Scientist: A leucine sits in a loop of our target, bovine von Willebrand factor A domain-containing protein 7 (VWA7), with a nanobody's side chains gathered around it.

The target sequence is: ASSLSFVLDTTGSMGEEINAAKIQARHIVEQRRGTPMEPTQYVLVPFHDPGFGPVFTTSDPDSFWQQLNEMHALGGGDEPEMCLSALELALLHTPPLSDIFVFTDASPKDAFLTNRVESLTQERRCRVTFLVTEDPSRAQGRARREVLSPLRFEPYEAVALASGGEVIFTEDQYIQDVAAIVGDSIADLVTLPL

The starting nanobody is: QLQLVESGGGLVQPGGSLRLSCAASGFTFSQAGMAWVRQPHGKGLEYIAWIQRSGSITWYADSVKGRFTISRDNAKNTLYLQMNSLKPEDTAMYYCATPRFTGWYMEDYKGQGTQVTVSS

Predicted complex (target, then binder):
């Protein structure tokens, strides 16, 4: 059995990313509905500062779509965010051999979880793909005089590497197109013989 | 034990060149992103270059773009910074950096640094 699993940053800046997750989910659900490749489970874990969760799971693609449609950006928070905590929770609820998609514009506040999340992706045999709408070269944080390290996204790179996924950096104006392309590519790969 | 050792600094005239090296040990170098950071005397840190673990993606601060080149040799566990067209404003202590995960947070671990002085 497999799932379609989403870890969504729901801070106030994430409107485009939430829409991108909706578009990607629709593509996958529509392409696989009624086929042997249809996901048997859907997982959604929102996160924001200061919290993450709860986990939403369902076997019904229409209920999953409705849950995504009800998502809206919450109040803004500090960068970084609790992304790895939400991802850990998603991994614990995602069956093996599944894809997990993470949508965020921020580096992780909880980078100390990196090694645990790497191990969990390997134990669960899940592939984790990060869609990040931030320029890793941005040097100035939201706080005045804060200097941002270009290494701040290395936890996402490490988790992606361990899981066989990747980190995709893009811009708000392109995230919906990128998410659709990633969704279509995964669907094509699942249906192709080796 | 994680260790980063910078070398190759020195005194150079404006317009000159230097190549810095960073020898790394105690972690899987080929799986970590690396950065160069500089600190002029009495001033704050400035991140000036970054390179992805594979070497295929790089970033440069505007202050050094076009003059400095970051590179890595994963077989030798060594990070490099080629610095050309050096200016007096480039005078600083230069550090290489990589993420280190402590029990409760991540930090940019830096070596002891190598001094670059650009002066006539």
């Amino acid at each position: 059995a497999s799932s379609l699993s989403f870890v969504l940053d729901t801070t106030g800046s994430m409107g485009e990313e939430i829409n991108a997750a909706k578009i990607q989910a629709r593509h996958i659900v529509e392409q696989r509905r009624g086929t042997p490749m249809e996901p048997t489970q859907y997982v959604l874990v929102p996160f924001h500062d200061p919290g993450f969760g709860p986990v939403f799971t369902t076997s019904d693609p229409d209920s999953f779509w409705q849950q995504l449609n009800e998502m809206h950006a919450l109040g803004g928070g500090d960068e970084p965010e609790m992304c790895l905590s939400a991802l850990e929770l998603a991994l614990l609820h995602t069956p093996p051999l599944s894809d997990i998609f993470v949508f965020t514009d921020a580096s992780p506040k909880d980078a100390f979880l990196t090694n645990r999340v790497e191990s969990l992706t390997q134990e669960r045999r899940c592939r984790v793909t990060f869609l990040v709408t931030e320029d890793p070269s941005r040097a100035q944080g939201r706080a005045r005089r804060e200097v941002l390290s270009p290494l701040r996204f290395e936890p996402y790179e490490a988790v992606a590497l361990a899981s066989g996924g990747e980190v995709i950096f893009t811009e708000d104006q392109y995230i919906q197109d990128v998410a659709a392309i990633v969704g279509d590519s995964i669907a094509d790969l699942v249906t192709l013989p080796l | 034990q994680l260790q980063l050792v910078e070398s190759g600094g020195g005194l150079v005239q404006p317009g000159g060149s230097l190549r810095l090296s960073c020898a790394a040990s105690g972690f899987t170098f080929s799986q970590a992103g690396m950065a160069w950071v500089r600190q002029p005397h009495g001033k704050g840190l400035e991140y000036i270059a970054w390179i992805q673990r594979s070497g295929s993606i790089t970033w440069y601060a505007d202050s050094v773009k076009g003059r400095f080149t970051i590179s890595r040799d994963n077989a030798k566990n060594t990070l490099y910074l080629q610095m050309n067209s050096l200016k007096p404003e480039d005078t600083a202590m230069y550090y290489c950096a990589t993420p280190r995960f402590t029990g409760w947070y991540m930090e940019d671990y830096k070596g002891q640094g190598t001094q670059v002085t650009v002066s006539s």

Numbering runs sequentially along each chain, with no antibody scheme. How do the two meet?

Colleague: That leucine, target L151, touches binder A35, W50, P99 and D108. Just beyond it, the target's helical stretch presents E154, E157 and L161. All structures here are predicted, and every verdict on binding comes from scoring them rather than from measurement.

Scientist: The first mutant changes the binder's A to W at position 35 and W to Y at position 59. A35 touches target L151, while W59 hydrogen-bonds to target S137 and lies against P150. What happens?

Colleague: It is far less likely to bind, by the model, so the start remains the running best. No reliable pose emerges. Tryptophan may be too large for the space beside L151, though the edits are not separated.

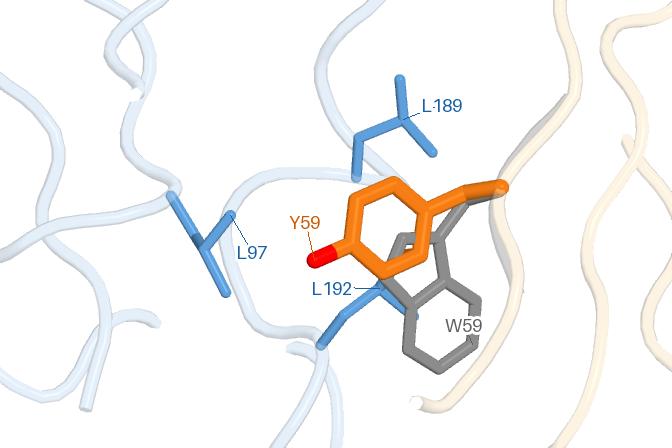
W to Y at position 59, with the old binder overlaid on the new pose, shows the old side chain in gray, the new in orange, and target L97, L189 and L192 in blue. Each close-up shows one of several predicted models, with close polar atoms joined by dashes; some don't hold up in repeat predictions, and the text doesn't count them.

Scientist: What about G to I at position 33 with D to N at position 108? The glycine backbone hydrogen-bonds to target E154, and the aspartate bonds to target S149 and touches L151.

Colleague: The pair is expected to reduce affinity greatly and is dropped. The binder's placement becomes uncertain. Isoleucine could crowd the backbone's approach to E154, or neutral asparagine could be a poorer partner for S149.

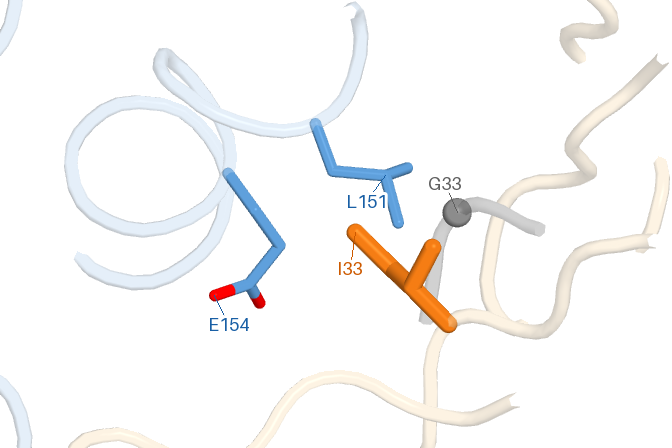
G to I at position 33 appears with target L151 and E154.

Scientist: Take Q to Y at position 31 with W to Y at position 59. Q31 rests on target L161, and W59 meets S137 and P150.

Colleague: This mutant is superior by the score and becomes the running best. Y31 still touches L161. Y59 lacks the S137 hydrogen bond but packs against target P136, S137 and F169, while binder W50 gains a bond to E154. A ring may cover L161 better than glutamine does, though neither edit can take sole credit. Since Y59 is tolerated here, W35 looks the likelier problem in the first mutant.

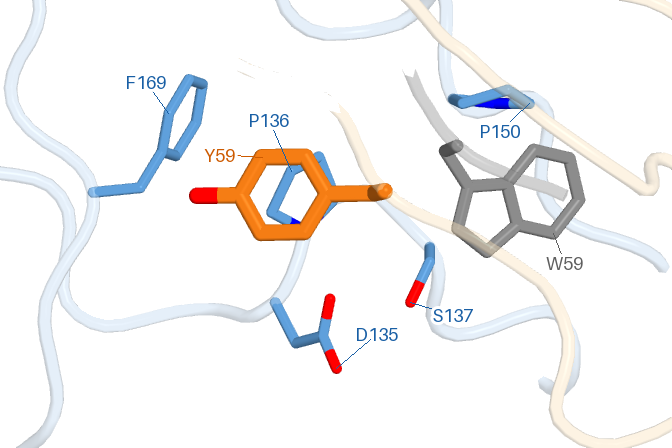
W to Y at position 59 is drawn with target P136, S137, P150 and F169.

Scientist: Now Y to Q at position 59, replacing the ring against P136, S137 and F169?

Colleague: Predicted affinity is about unchanged, and Y59 stays. Glutamine touches P136 and hydrogen-bonds to the S137 backbone. Elsewhere, binder M106 gains L151 and Y31 loses L161. A polar bond may make up for lost packing.

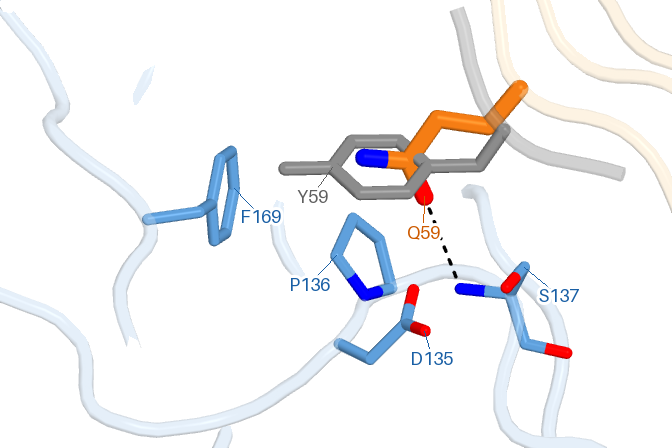
Y to Q at position 59 is shown with target D135, P136, S137 and F169.

Scientist: How about Y to Q at position 31, over L161, plus D to S at position 108, which bonds to S149 and touches L151?

Colleague: By the score, that is far inferior to the running best, and it yields no dependable pose. The start holds a pose with Q31, so suspicion falls on position 108. Serine may be too short, or lack the charge, to stand in for aspartate.

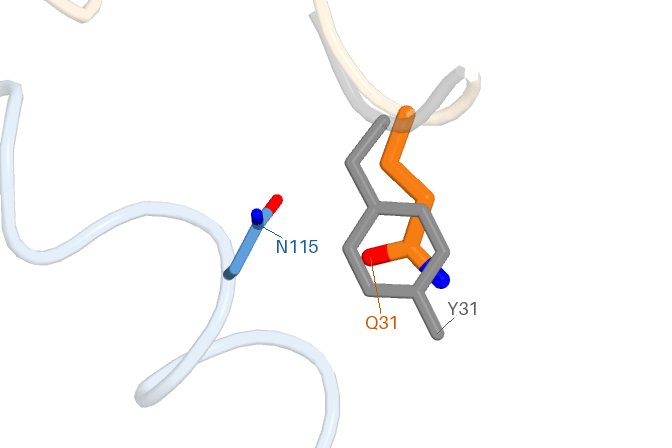
Y to Q at position 31 appears with target N115, the old binder overlaid on the new pose.

Scientist: And G to R at position 33 alone, where the backbone bonds to E154?

Colleague: It is expected to reduce affinity sharply, so glycine stays. The model cannot place this binder with confidence. Arginine might seem a natural partner for a glutamate, but both large replacements tried here fare badly, which suggests there is little room for a side chain.

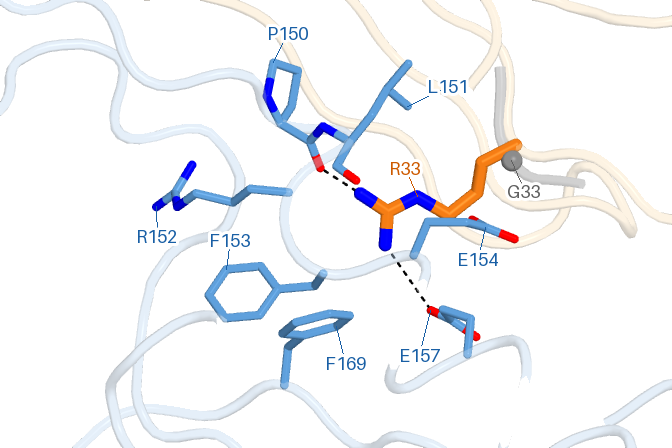
G to R at position 33 is drawn with target residues including L151, R152, E154 and E157.

Scientist: Consider R to W at position 53. The arginine forms a salt bridge with target E157 and leans on L161.

Colleague: That edit is expected to enhance affinity, and it joins the running best. Tryptophan keeps the L161 contact without the salt bridge. Binder W50 now touches E157, while F101 loses target P155. A broad ring against leucine plausibly outweighs a charge pair that must compete with water.

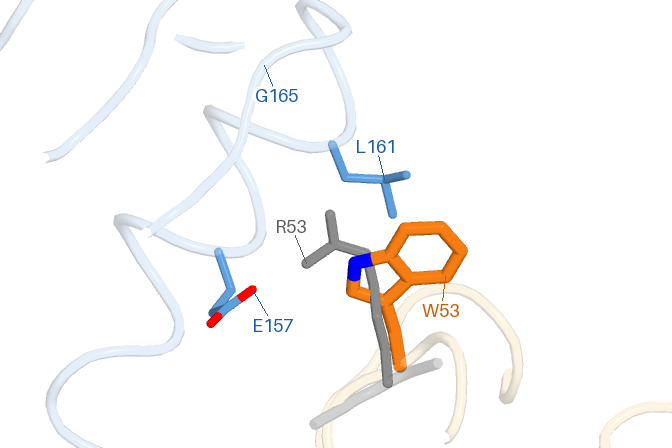
R to W at position 53 is shown with target E157, L161 and G165.

Scientist: What of W to V at position 53 with W to L at position 104? W53 covers L161, while W104 only grazes target F112.

Colleague: By the model, this mutant is much less likely to bind, and both tryptophans stay. There is no trustworthy pose to inspect. Valine may cover L161 too poorly, or W104 may support its own binder loop.

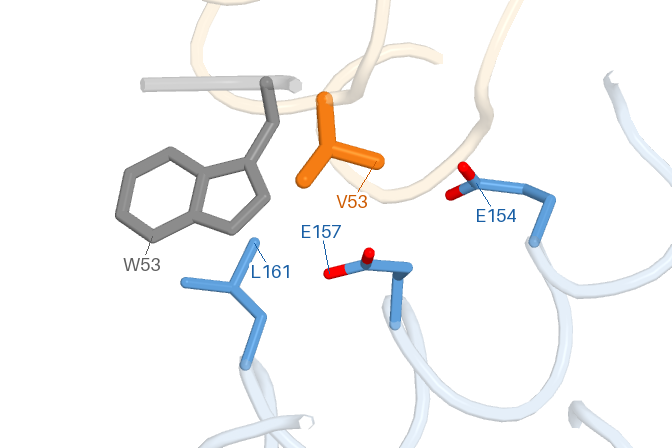
W to V at position 53 appears with target E154, E157 and L161.

Scientist: Next comes Q to K at position 52 with G to L at position 103. Q52 hydrogen-bonds to target E157, and G103 just brushes F112.

Colleague: The result is far inferior by the score, leaving the running best intact. No convincing complex forms. Lysine may not match glutamine's bonding geometry, or the binder loop may need glycine's flexibility.

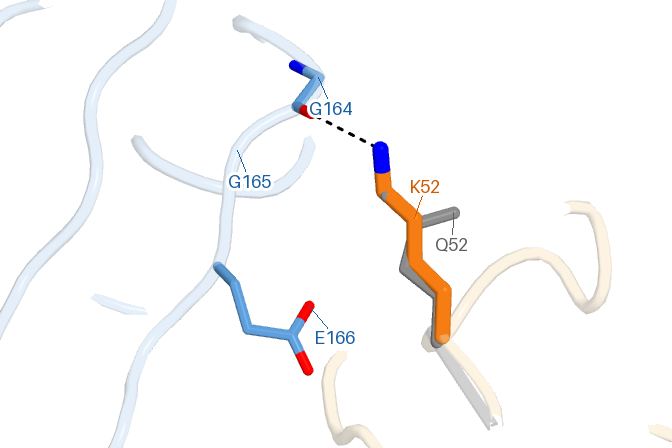
Q to K at position 52 appears with target G164, G165 and E166, the old binder overlaid on the new pose.

Scientist: What does T to L at position 98 do? The threonine hardly reaches target L151.

Colleague: It makes the nanobody far less likely to bind, by the model, so T98 stays. The pose is uncertain, and so marginal a contact does not explain the loss. Perhaps threonine helps position the neighboring binder P99.

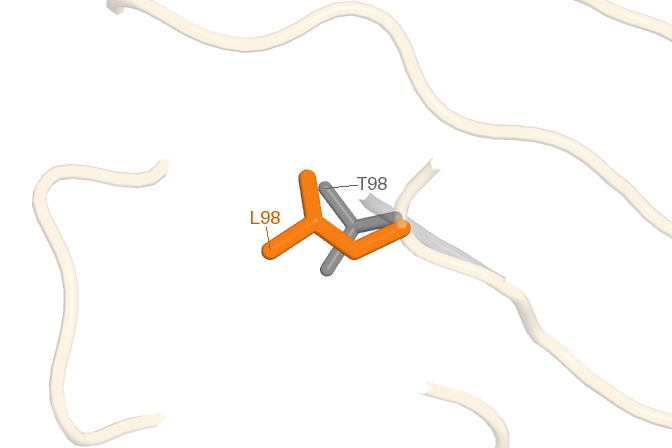
T to L at position 98 is shown with the old binder overlaid on the new pose and no target residue near enough to draw.

Scientist: Then W to Y at position 50 with F to Y at position 101? W50 touches target P150 and E157 and bonds to E154, while F101 sits on target T114.

Colleague: Together they are expected to enhance affinity, and both enter the running best. Y50 keeps the E154 bond and packs against P150, L151 and E154. Y101 stays on T114, and binder M106 gains target A111. The slimmer ring at position 50 may fit the target loop better, but its share is not isolated.

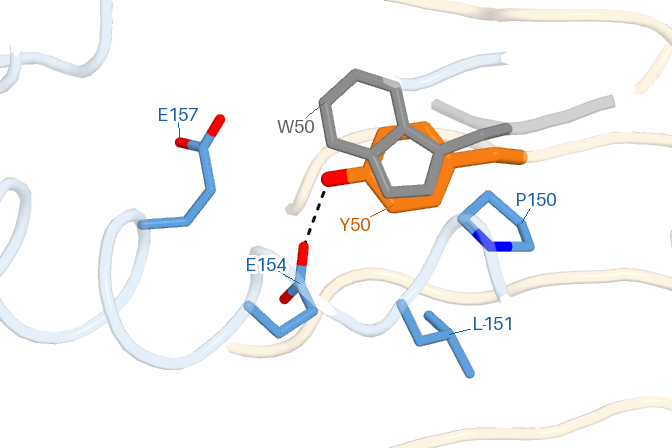
W to Y at position 50 is drawn with target P150, L151, E154 and E157.

Scientist: Suppose W to I at position 53 accompanies M to L at position 106. W53 contacts L161, and M106 spans target A111 and P155.

Colleague: That mutant is far inferior by the score and is set aside. I53 touches E154, E157 and L161, while L106 trades A111 for target R152. Binder Y50 shifts its bond from E154 to E157, Y31 loses L161, and Q52 and Y59 gain packing. The new contacts apparently cannot replace those lost, and either edit could be responsible.

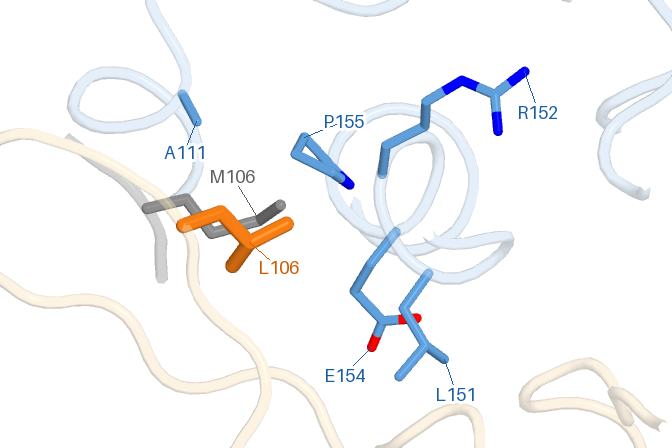
M to L at position 106 appears with target A111, L151, R152, E154 and P155.

Scientist: How does Y to I at position 31 fare, where the ring meets L161?

Colleague: It is about as likely to bind, by the model, and Y31 stays. Isoleucine also touches L161, and binder W104 gains packing against F112. An aromatic ring seems optional here.

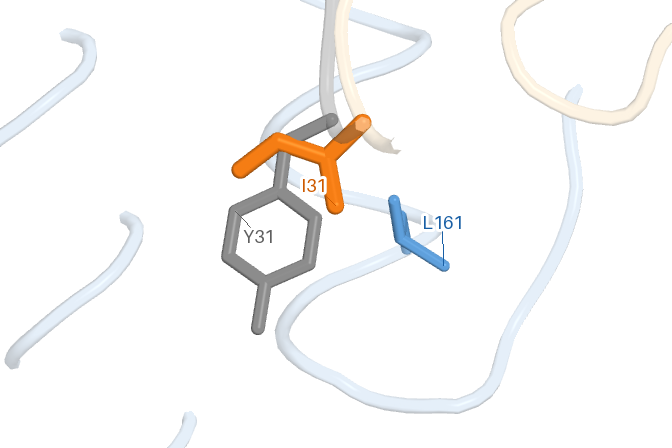
Y to I at position 31 is shown with target L161.

Scientist: And Y to F at position 31, at that same L161 contact?

Colleague: The score is essentially level, so the running best is unchanged. Phenylalanine keeps the contact, suggesting that the hydroxyl adds little.

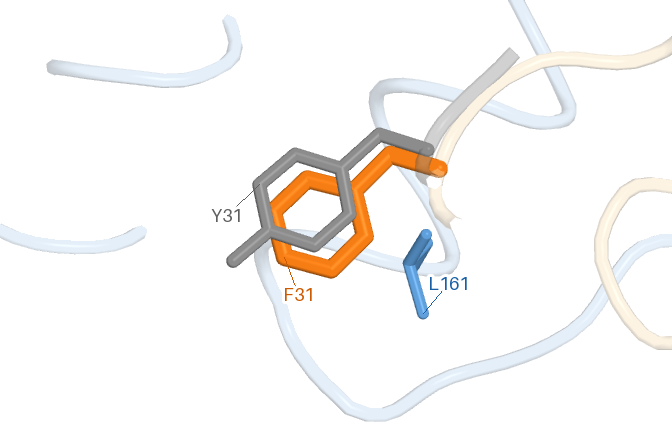
Y to F at position 31 is drawn with target L161.

Scientist: Which design comes out best overall?

Colleague: The one carrying Y31, Y50, W53, Y59 and Y101. It is far superior to the start by the score, with a confidently predicted interface.

Its sequence is: QLQLVESGGGLVQPGGSLRLSCAASGFTFSYAGMAWVRQPHGKGLEYIAYIQWSGSITYYADSVKGRFTISRDNAKNTLYLQMNSLKPEDTAMYYCATPRYTGWYMEDYKGQGTQVTVSS

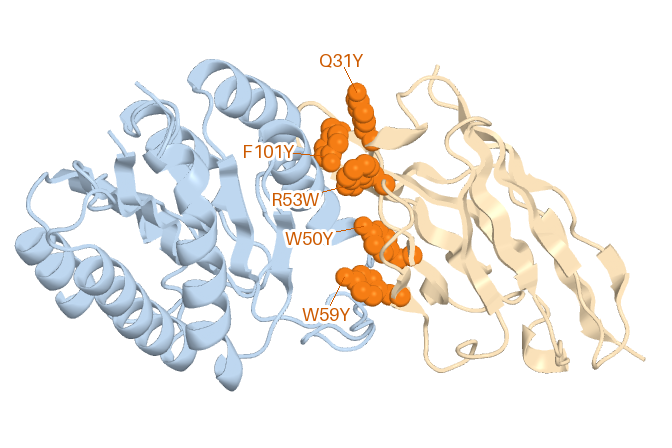
The final complex shows the target in pale blue, the binder in pale orange, and side chains that differ from the start as orange spheres.

Scientist: So what does this target want from a binder?

Colleague: The predictions favor close nonpolar packing edged with hydrogen bonds. Binder A35, Y47, Y50 and P99 surround the target loop from V147 to L151. Binder D108 bonds to S149, Y50 and the G33 backbone to E154, and Q52 to E157. Over target L161, they favor tryptophan at position 53 and accept tyrosine, phenylalanine or isoleucine at 31. Position 59 takes tyrosine or glutamine, while Y101 and M106 cover target T114, A111 and P155.

They argue against bulk at position 33 and leucine at 98. With less certainty, because the edits come in pairs, they also disfavor tryptophan at 35, valine or isoleucine at 53, and replacing D108, and they suggest leaving Q52, G103, W104 and M106 alone.